# Reshaping a nanobody against an ASPIC/UnbV domain

An arginine on an exposed strand, with another arginine and a lysine close by, marked this site on an ASPIC/UnbV domain-containing protein from an Acidobacteriota bacterium. The binder was a 122-residue nanobody. All structures and binding outcomes here were computed from modeled complexes, not measured.

Target: MNGPAYLLRNDGGNADHWMEIKTVGRESNRDGIGARVEVRTGAERQIDEVRSGGSYLSQNDLRLHFGLGSHVMVDEVTLRWPSGRVDRLRKVPANRLIIVEEGKGLVRAQP

Starting nanobody: QVQLQESGGGLVQAGGSLRLSCAASGTTISIYYAGWYRQAPGKERELVAGIIIGDLTNYADSVKGRFTISRDNAKNTVYLQMNSLKPEDTAVYYCAVDLVFLREGEDDEDYWGQGTQVTVSS

A model of the two together, with the target as the first chain:
Amino acid sequence: MNGPAYLLRNDGGNADHWMEIKTVGRESNRDGIGARVEVRTGAERQIDEVRSGGSYLSQNDLRLHFGLGSHVMVDEVTLRWPSGRVDRLRKVPANRLIIVEEGKGLVRAQP
Amino acid sequence: QVQLQESGGGLVQAGGSLRLSCAASGTTISIYYAGWYRQAPGKERELVAGIIIGDLTNYADSVKGRFTISRDNAKNTVYLQMNSLKPEDTAVYYCAVDLVFLREGEDDEDYWGQGTQVTVSS
Repeated sequence: MNGPAYLLRNDGGNADHWMEIKTVGRESNRDGIGARVEVRTGAERQIDEVRSGGSYLSQNDLRLHFGLGSHVMVDEVTLRWPSGRVDRLRKVPANRLIIVEEGKGLVRAQP
Repeated sequence: QVQLQESGGGLVQAGGSLRLSCAASGTTISIYYAGWYRQAPGKERELVAGIIIGDLTNYADSVKGRFTISRDNAKNTVYLQMNSLKPEDTAVYYCAVDLVFLREGEDDEDYWGQGTQVTVSS
């Protein structure tokens, strides 16, 4: 292993991938408030819940943010909706906002 | 029955280019995440590039800027254009598809090709 690669890691740039997820309910409430979202990358799992922020300023308060480290793809997103429905998305490319609709899956994505 | 057939591998000198093709039959490839993976001797299989609905793509950091994944839905085929090839790109390249959206009770659907050898000489 070459030491210069470790030094470049401290710049923080290209190694920190991410995903944001916005939910759209159908049987559940329209914003998907209460949906539990699990993101798996390799052996790692992260779980978050869509919560009302109460903020007047932005529907962006309903977006979930997941740090993915060096992973360029999420292996699986599991959505447990307030309705009780469970949906799964697989192999979702990183570094974007995805919009996921209950029962329909990935309906839109933007950088 | 879904089947994937890779083609386009071979021997090329460093700095050269190759275009891999993955032709699918038995399904419509656009409903899947289509990915190219590679495995060099003694190493684990690694993702190279993938493409999903809306032509969203992802690339391994090691190939970004040099490789381009694309698809032709009319031909039910996924391509990997590999430019500026380096000896470290030498590997068996596999095409795979994974069903993207699963509702409760649905099983995973993953399919793999048999692989095509890419050898990059110095």

Numbering runs sequentially along each chain, without an antibody scheme. That arginine was target R90, and the nanobody's CDR3 ran alongside it, while CDR2 lay over target P93, R96 and L106. Each mutant was compared with the baseline, the best design up to that point.

## L56F+Y59F

With L56F+Y59F present, the binder's predicted hold stayed about the same, and the baseline was kept. In CDR2, F56 rested against target R96 and A109 as leucine had, and F59, like tyrosine, only grazed target V72. Neither replacement found new surface.

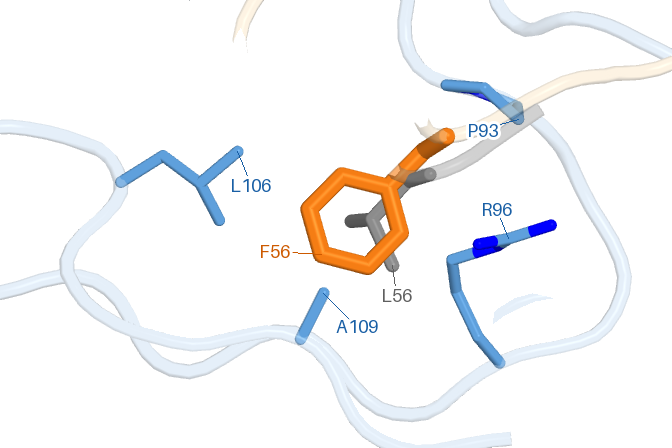
L56F near target P93, R96, L106 and A109, with the old side chain gray, the new one orange and target residues blue. Dashes in these pictures mark polar contacts in a single prediction; the text goes by what most predictions agree on, which may be fewer bonds.

## Y33E+L102D

The sequence containing Y33E+L102D was predicted to bind far more loosely. Y33 in CDR1 had covered target M73 and K91, and L102 in CDR3 had lain against target R88 and R90. No reliable pose emerged, but short carboxylates were probably poor substitutes for that packing, even beside basic residues.

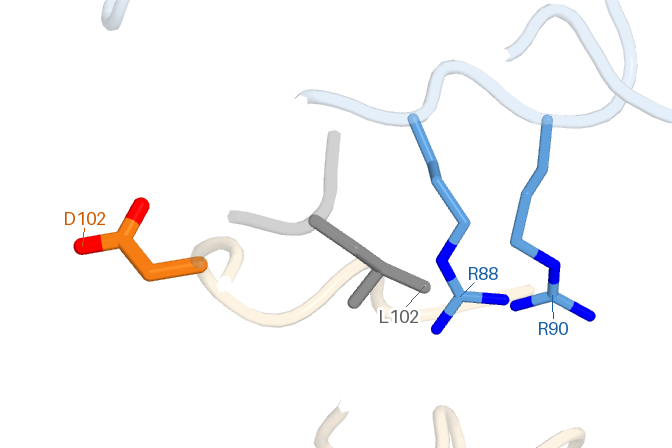
L102D, overlaid on the earlier pose, with target R88 and R90.

## L56P+L99A

The L56P+L99A variant lost predicted affinity. L56's packing on target R96 and A109 and L99's backbone hydrogen bond to target R90 could not be followed, because the mutant's placement was uncertain. Proline may have distorted CDR2, though alanine could share the blame.

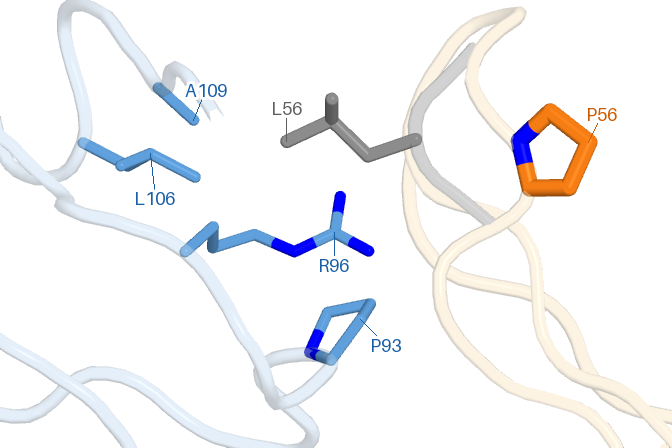
L56P, overlaid on the earlier pose, with target P93, R96, L106 and A109.

## F101L+D110Y

With F101L+D110Y, the modeled grip loosened sharply. In CDR3, F101 had nestled among target D87, L89, G103, K104 and G105, and D110 had formed a salt bridge with target R90. No dependable pose was found, plausibly because the pair removed both a broad ring and a complementary charge.

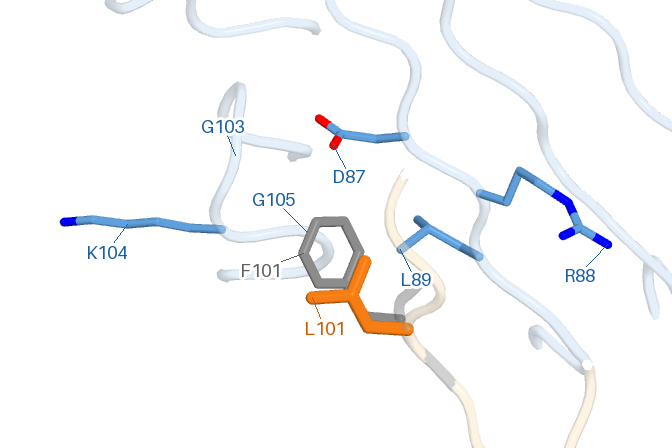
F101L amid target D87, R88, L89, G103, K104 and G105.

## Y33W+L102V

The sequence containing Y33W+L102V bound more tightly in the prediction and became the baseline. W33 kept tyrosine's partners, target M73 and K91, perhaps covering their flexible side chains better with its larger ring. V102 made no persistent contact here, but binder Y32 gained packing and a hydrogen bond at target R90. Neither replacement could be credited alone.

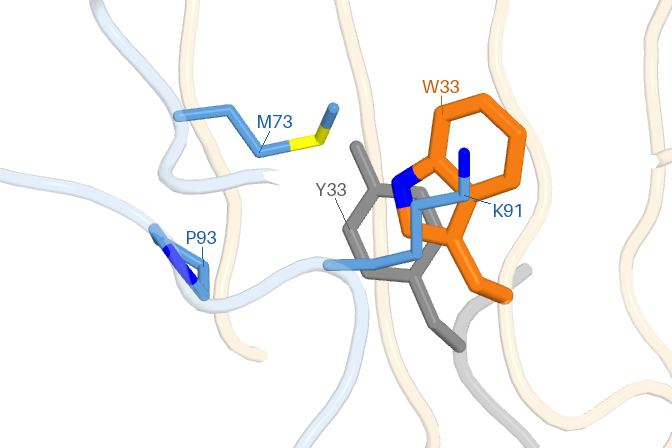
Y33W beside target M73, K91 and P93.

## L56R+N58L

The L56R+N58L variant lost computed affinity. L56, which touched target P93 in this baseline, became an arginine close to target R96, where repulsion was likely. Nearby in CDR2, L58 kept asparagine's contact with target P93 but exchanged target V72 for M73.

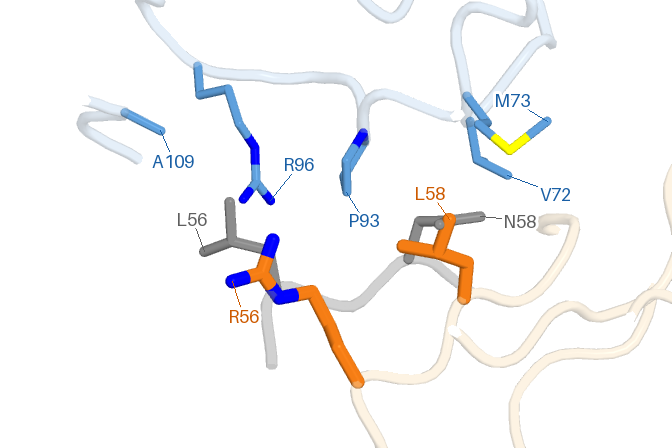
N58L and L56R with target V72, M73, P93, R96 and A109.

## D98Q+L99D

With D98Q+L99D, the predicted hold weakened greatly. In a shifted pose, Q98 hydrogen-bonded to target K91 in place of aspartate's salt bridge with target R90. D99 only brushed that arginine, losing leucine's backbone bond. Moving the acid one step along CDR3 apparently could not replace the original pairing.

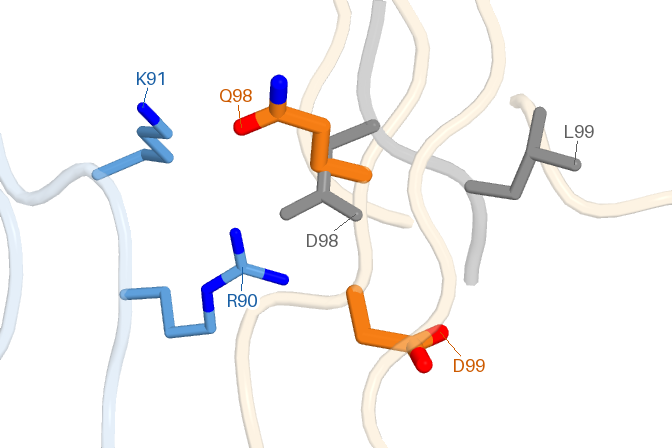
D98Q and L99D beside target R90 and K91.

## I31D+L99K

The sequence containing I31D+L99K was predicted to bind more tightly and took over as baseline. Position 31 in CDR1 had no stable contact before or after, and K99 kept the backbone bond to target R90. The pose shifted: binder Y32 left that arginine, binder D98 and Y37 bonded to target K91, and binder V100 regained a backbone bond to target R90. Any benefit therefore seemed indirect.

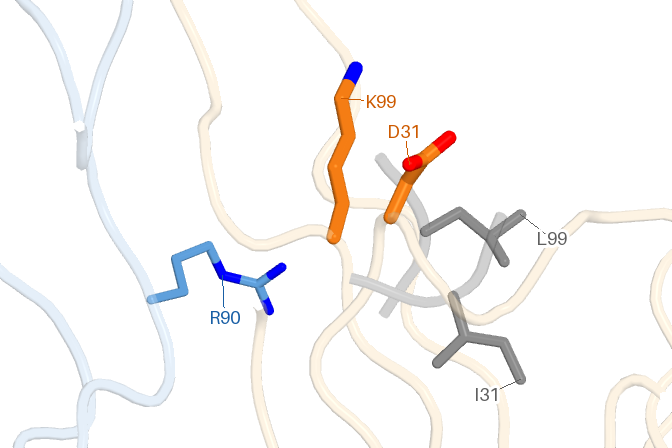
L99K and I31D near target R90, with the old binder overlaid on the new pose.

## V102E+E104G

The V102E+E104G variant lost predicted affinity. In the baseline, V102 and E104 packed on target R88 and V86, respectively, and paired with their backbones. The mutant kept those backbone bonds, and E102 added a salt bridge to target R90, but the packing disappeared at both positions. That loss, or glycine's flexibility, may have outweighed the bridge.

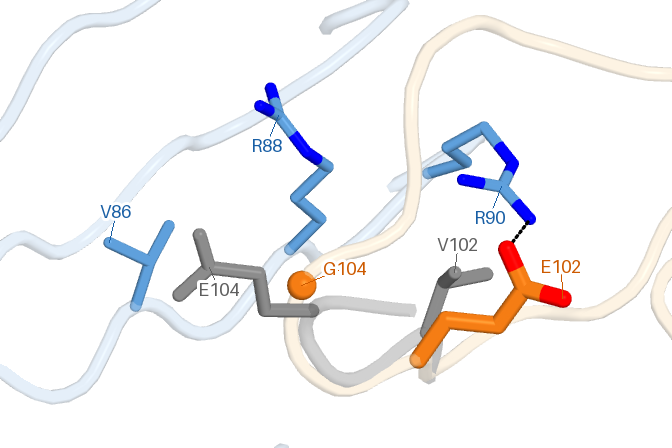
V102E and E104G along target V86, R88 and R90.

## N58H+E104Q

With N58H+E104Q, the computed hold loosened greatly. H58 added target V72 to its contact with P93, while Q104 hydrogen-bonded to the backbone of target V86 but no longer packed there. Binder W33 and L47 both lost target M73. That uncovering, or the missing negative charge, could have been costly.

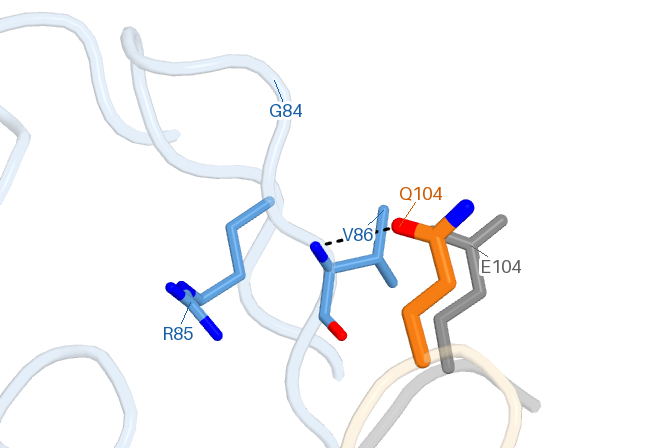
E104Q beside target G84, R85 and V86.

## V102Q+E104V

The sequence containing V102Q+E104V was predicted to bind much more loosely. Q102 traded packing on target R88 for an extra hydrogen bond, and V104 preserved glutamate's contacts with target V86. Binder K99 and R103 lost hydrogen bonds to target R90 and G103, respectively. Local contacts explained little, though an acid had again been removed near a basic surface.

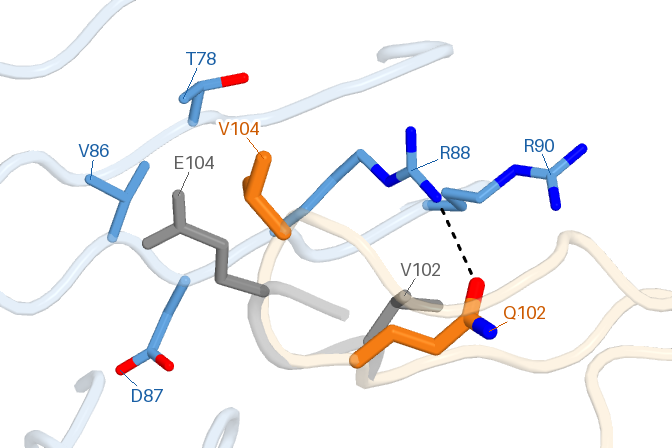
V102Q and E104V with target T78, V86, D87, R88 and R90.

## V102W+R103W

The V102W+R103W variant suffered a large drop in predicted affinity. W102 spread beyond target R88 to E76 and R90, and W103 leaned on target R85, giving up arginine's bond to the backbone of target G103. Binder D108 and D110 lost their salt bridges to target R88 and R90, suggesting that the added bulk crowded them out.

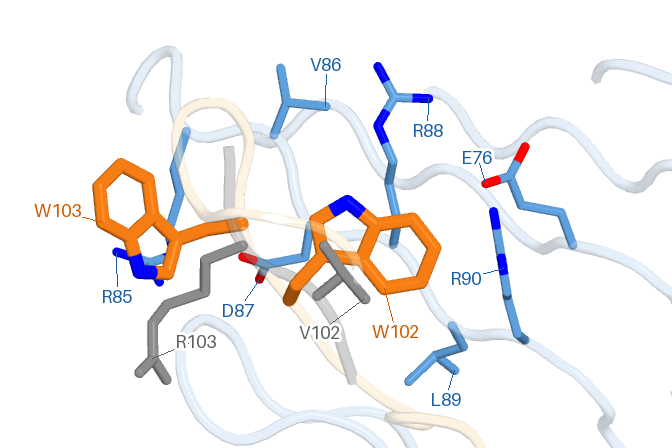
V102W and R103W with target E76 and the stretch from R85 to R90.

## G54F+R103K

With G54F+R103K, the predicted hold tightened, and this mutant became the baseline. Where glycine had made no lasting contact, F54 in CDR2 lay across target L106, V107 and R108, and binder I53 regained target L106. K103 lost arginine's hydrogen bond and only skimmed target V86, D87 and G103. The new hydrophobic packing seemed the likelier source of the gain.

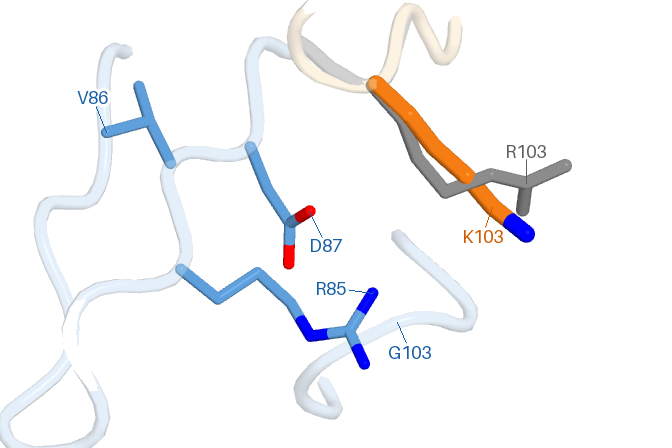
R103K near target R85, V86, D87 and G103.

## F54A+K103R

The sequence containing F54A+K103R bound more loosely in the model. A54 could not reach target L106, V107 and R108, and binder N58 lost target V72 and M73. R103 recovered its bond to target G103 without making up the difference, which supported a role for the ring at 54.

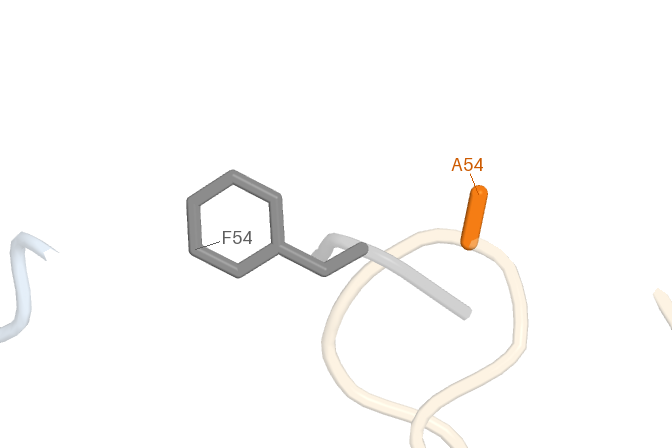
F54A, with the old binder overlaid on the new pose and no target residue close enough to draw.

## V100Q+V102W

The V100Q+V102W variant lost much of its predicted affinity. Both CDR3 positions kept their backbone bonds, while Q100 added packing on target L89 and W102 on target R90. However, binder Y37, F54 and K99 lost contacts with target K91, R108 and R90, respectively. The larger side chains may have unseated the rest of the interface.

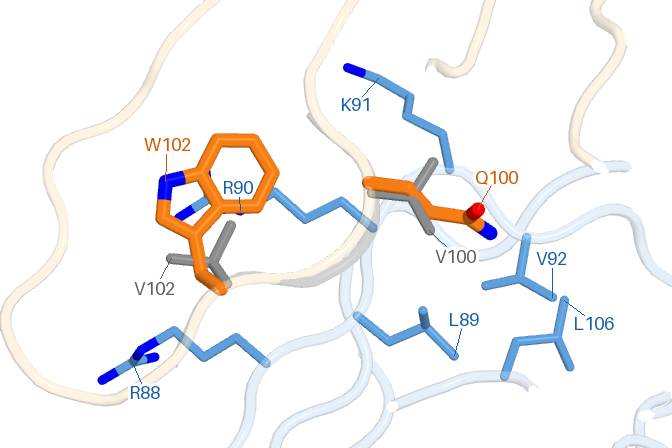
V100Q and V102W with target R88 through V92 and L106.

## I53F+E104I

With I53F+E104I, the modeled hold slackened greatly. F53 touched target L106 as isoleucine had, but binder F54 lost that contact, perhaps displaced by its new neighbor. I104 still packed on target V86 but lacked glutamate's backbone bond and charge.

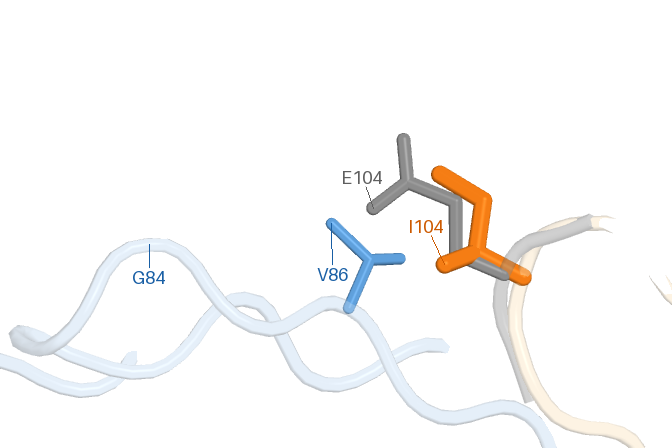
E104I beside target G84 and V86.

## What the predictions favor

The best design carried I31D+Y33W+G54F+L99K+L102V+R103K. It had a confidently modeled interface and was predicted to bind far better than the starting nanobody.

Final nanobody: QVQLQESGGGLVQAGGSLRLSCAASGTTISDYWAGWYRQAPGKERELVAGIIIFDLTNYADSVKGRFTISRDNAKNTVYLQMNSLKPEDTAVYYCAVDKVFVKEGEDDEDYWGQGTQVTVSS

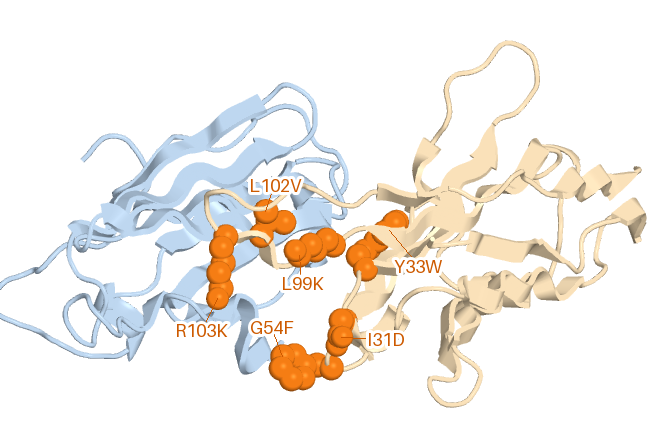
The final complex, with the target pale blue, the binder pale orange and side chains that differ from the start as orange spheres.

The predictions favored a CDR3 that paired through binder V100, V102 and E104 with the backbone of target R90, R88 and V86. Binder D98, D108 and D110 supplied acids for target R88, R90 and K91. Aromatic side chains suited the surrounding surfaces: W33 over target M73 and K91, F101 beside target L89, and F54 across target L106 to R108. Binder I52, I53 and L56 added hydrophobic packing on target P93, L106 and A109.

Because replacements came in pairs, individual preferences remained inferences. The models favored a compact hydrophobic residue at binder 102 and glutamate at 104, where every mutant that replaced it fared worse. They argued against removing the acids at 98 and 110, shrinking the rings at 33, 54 and 101, placing arginine or proline at 56, and adding bulk to CDR3 at the expense of existing contacts.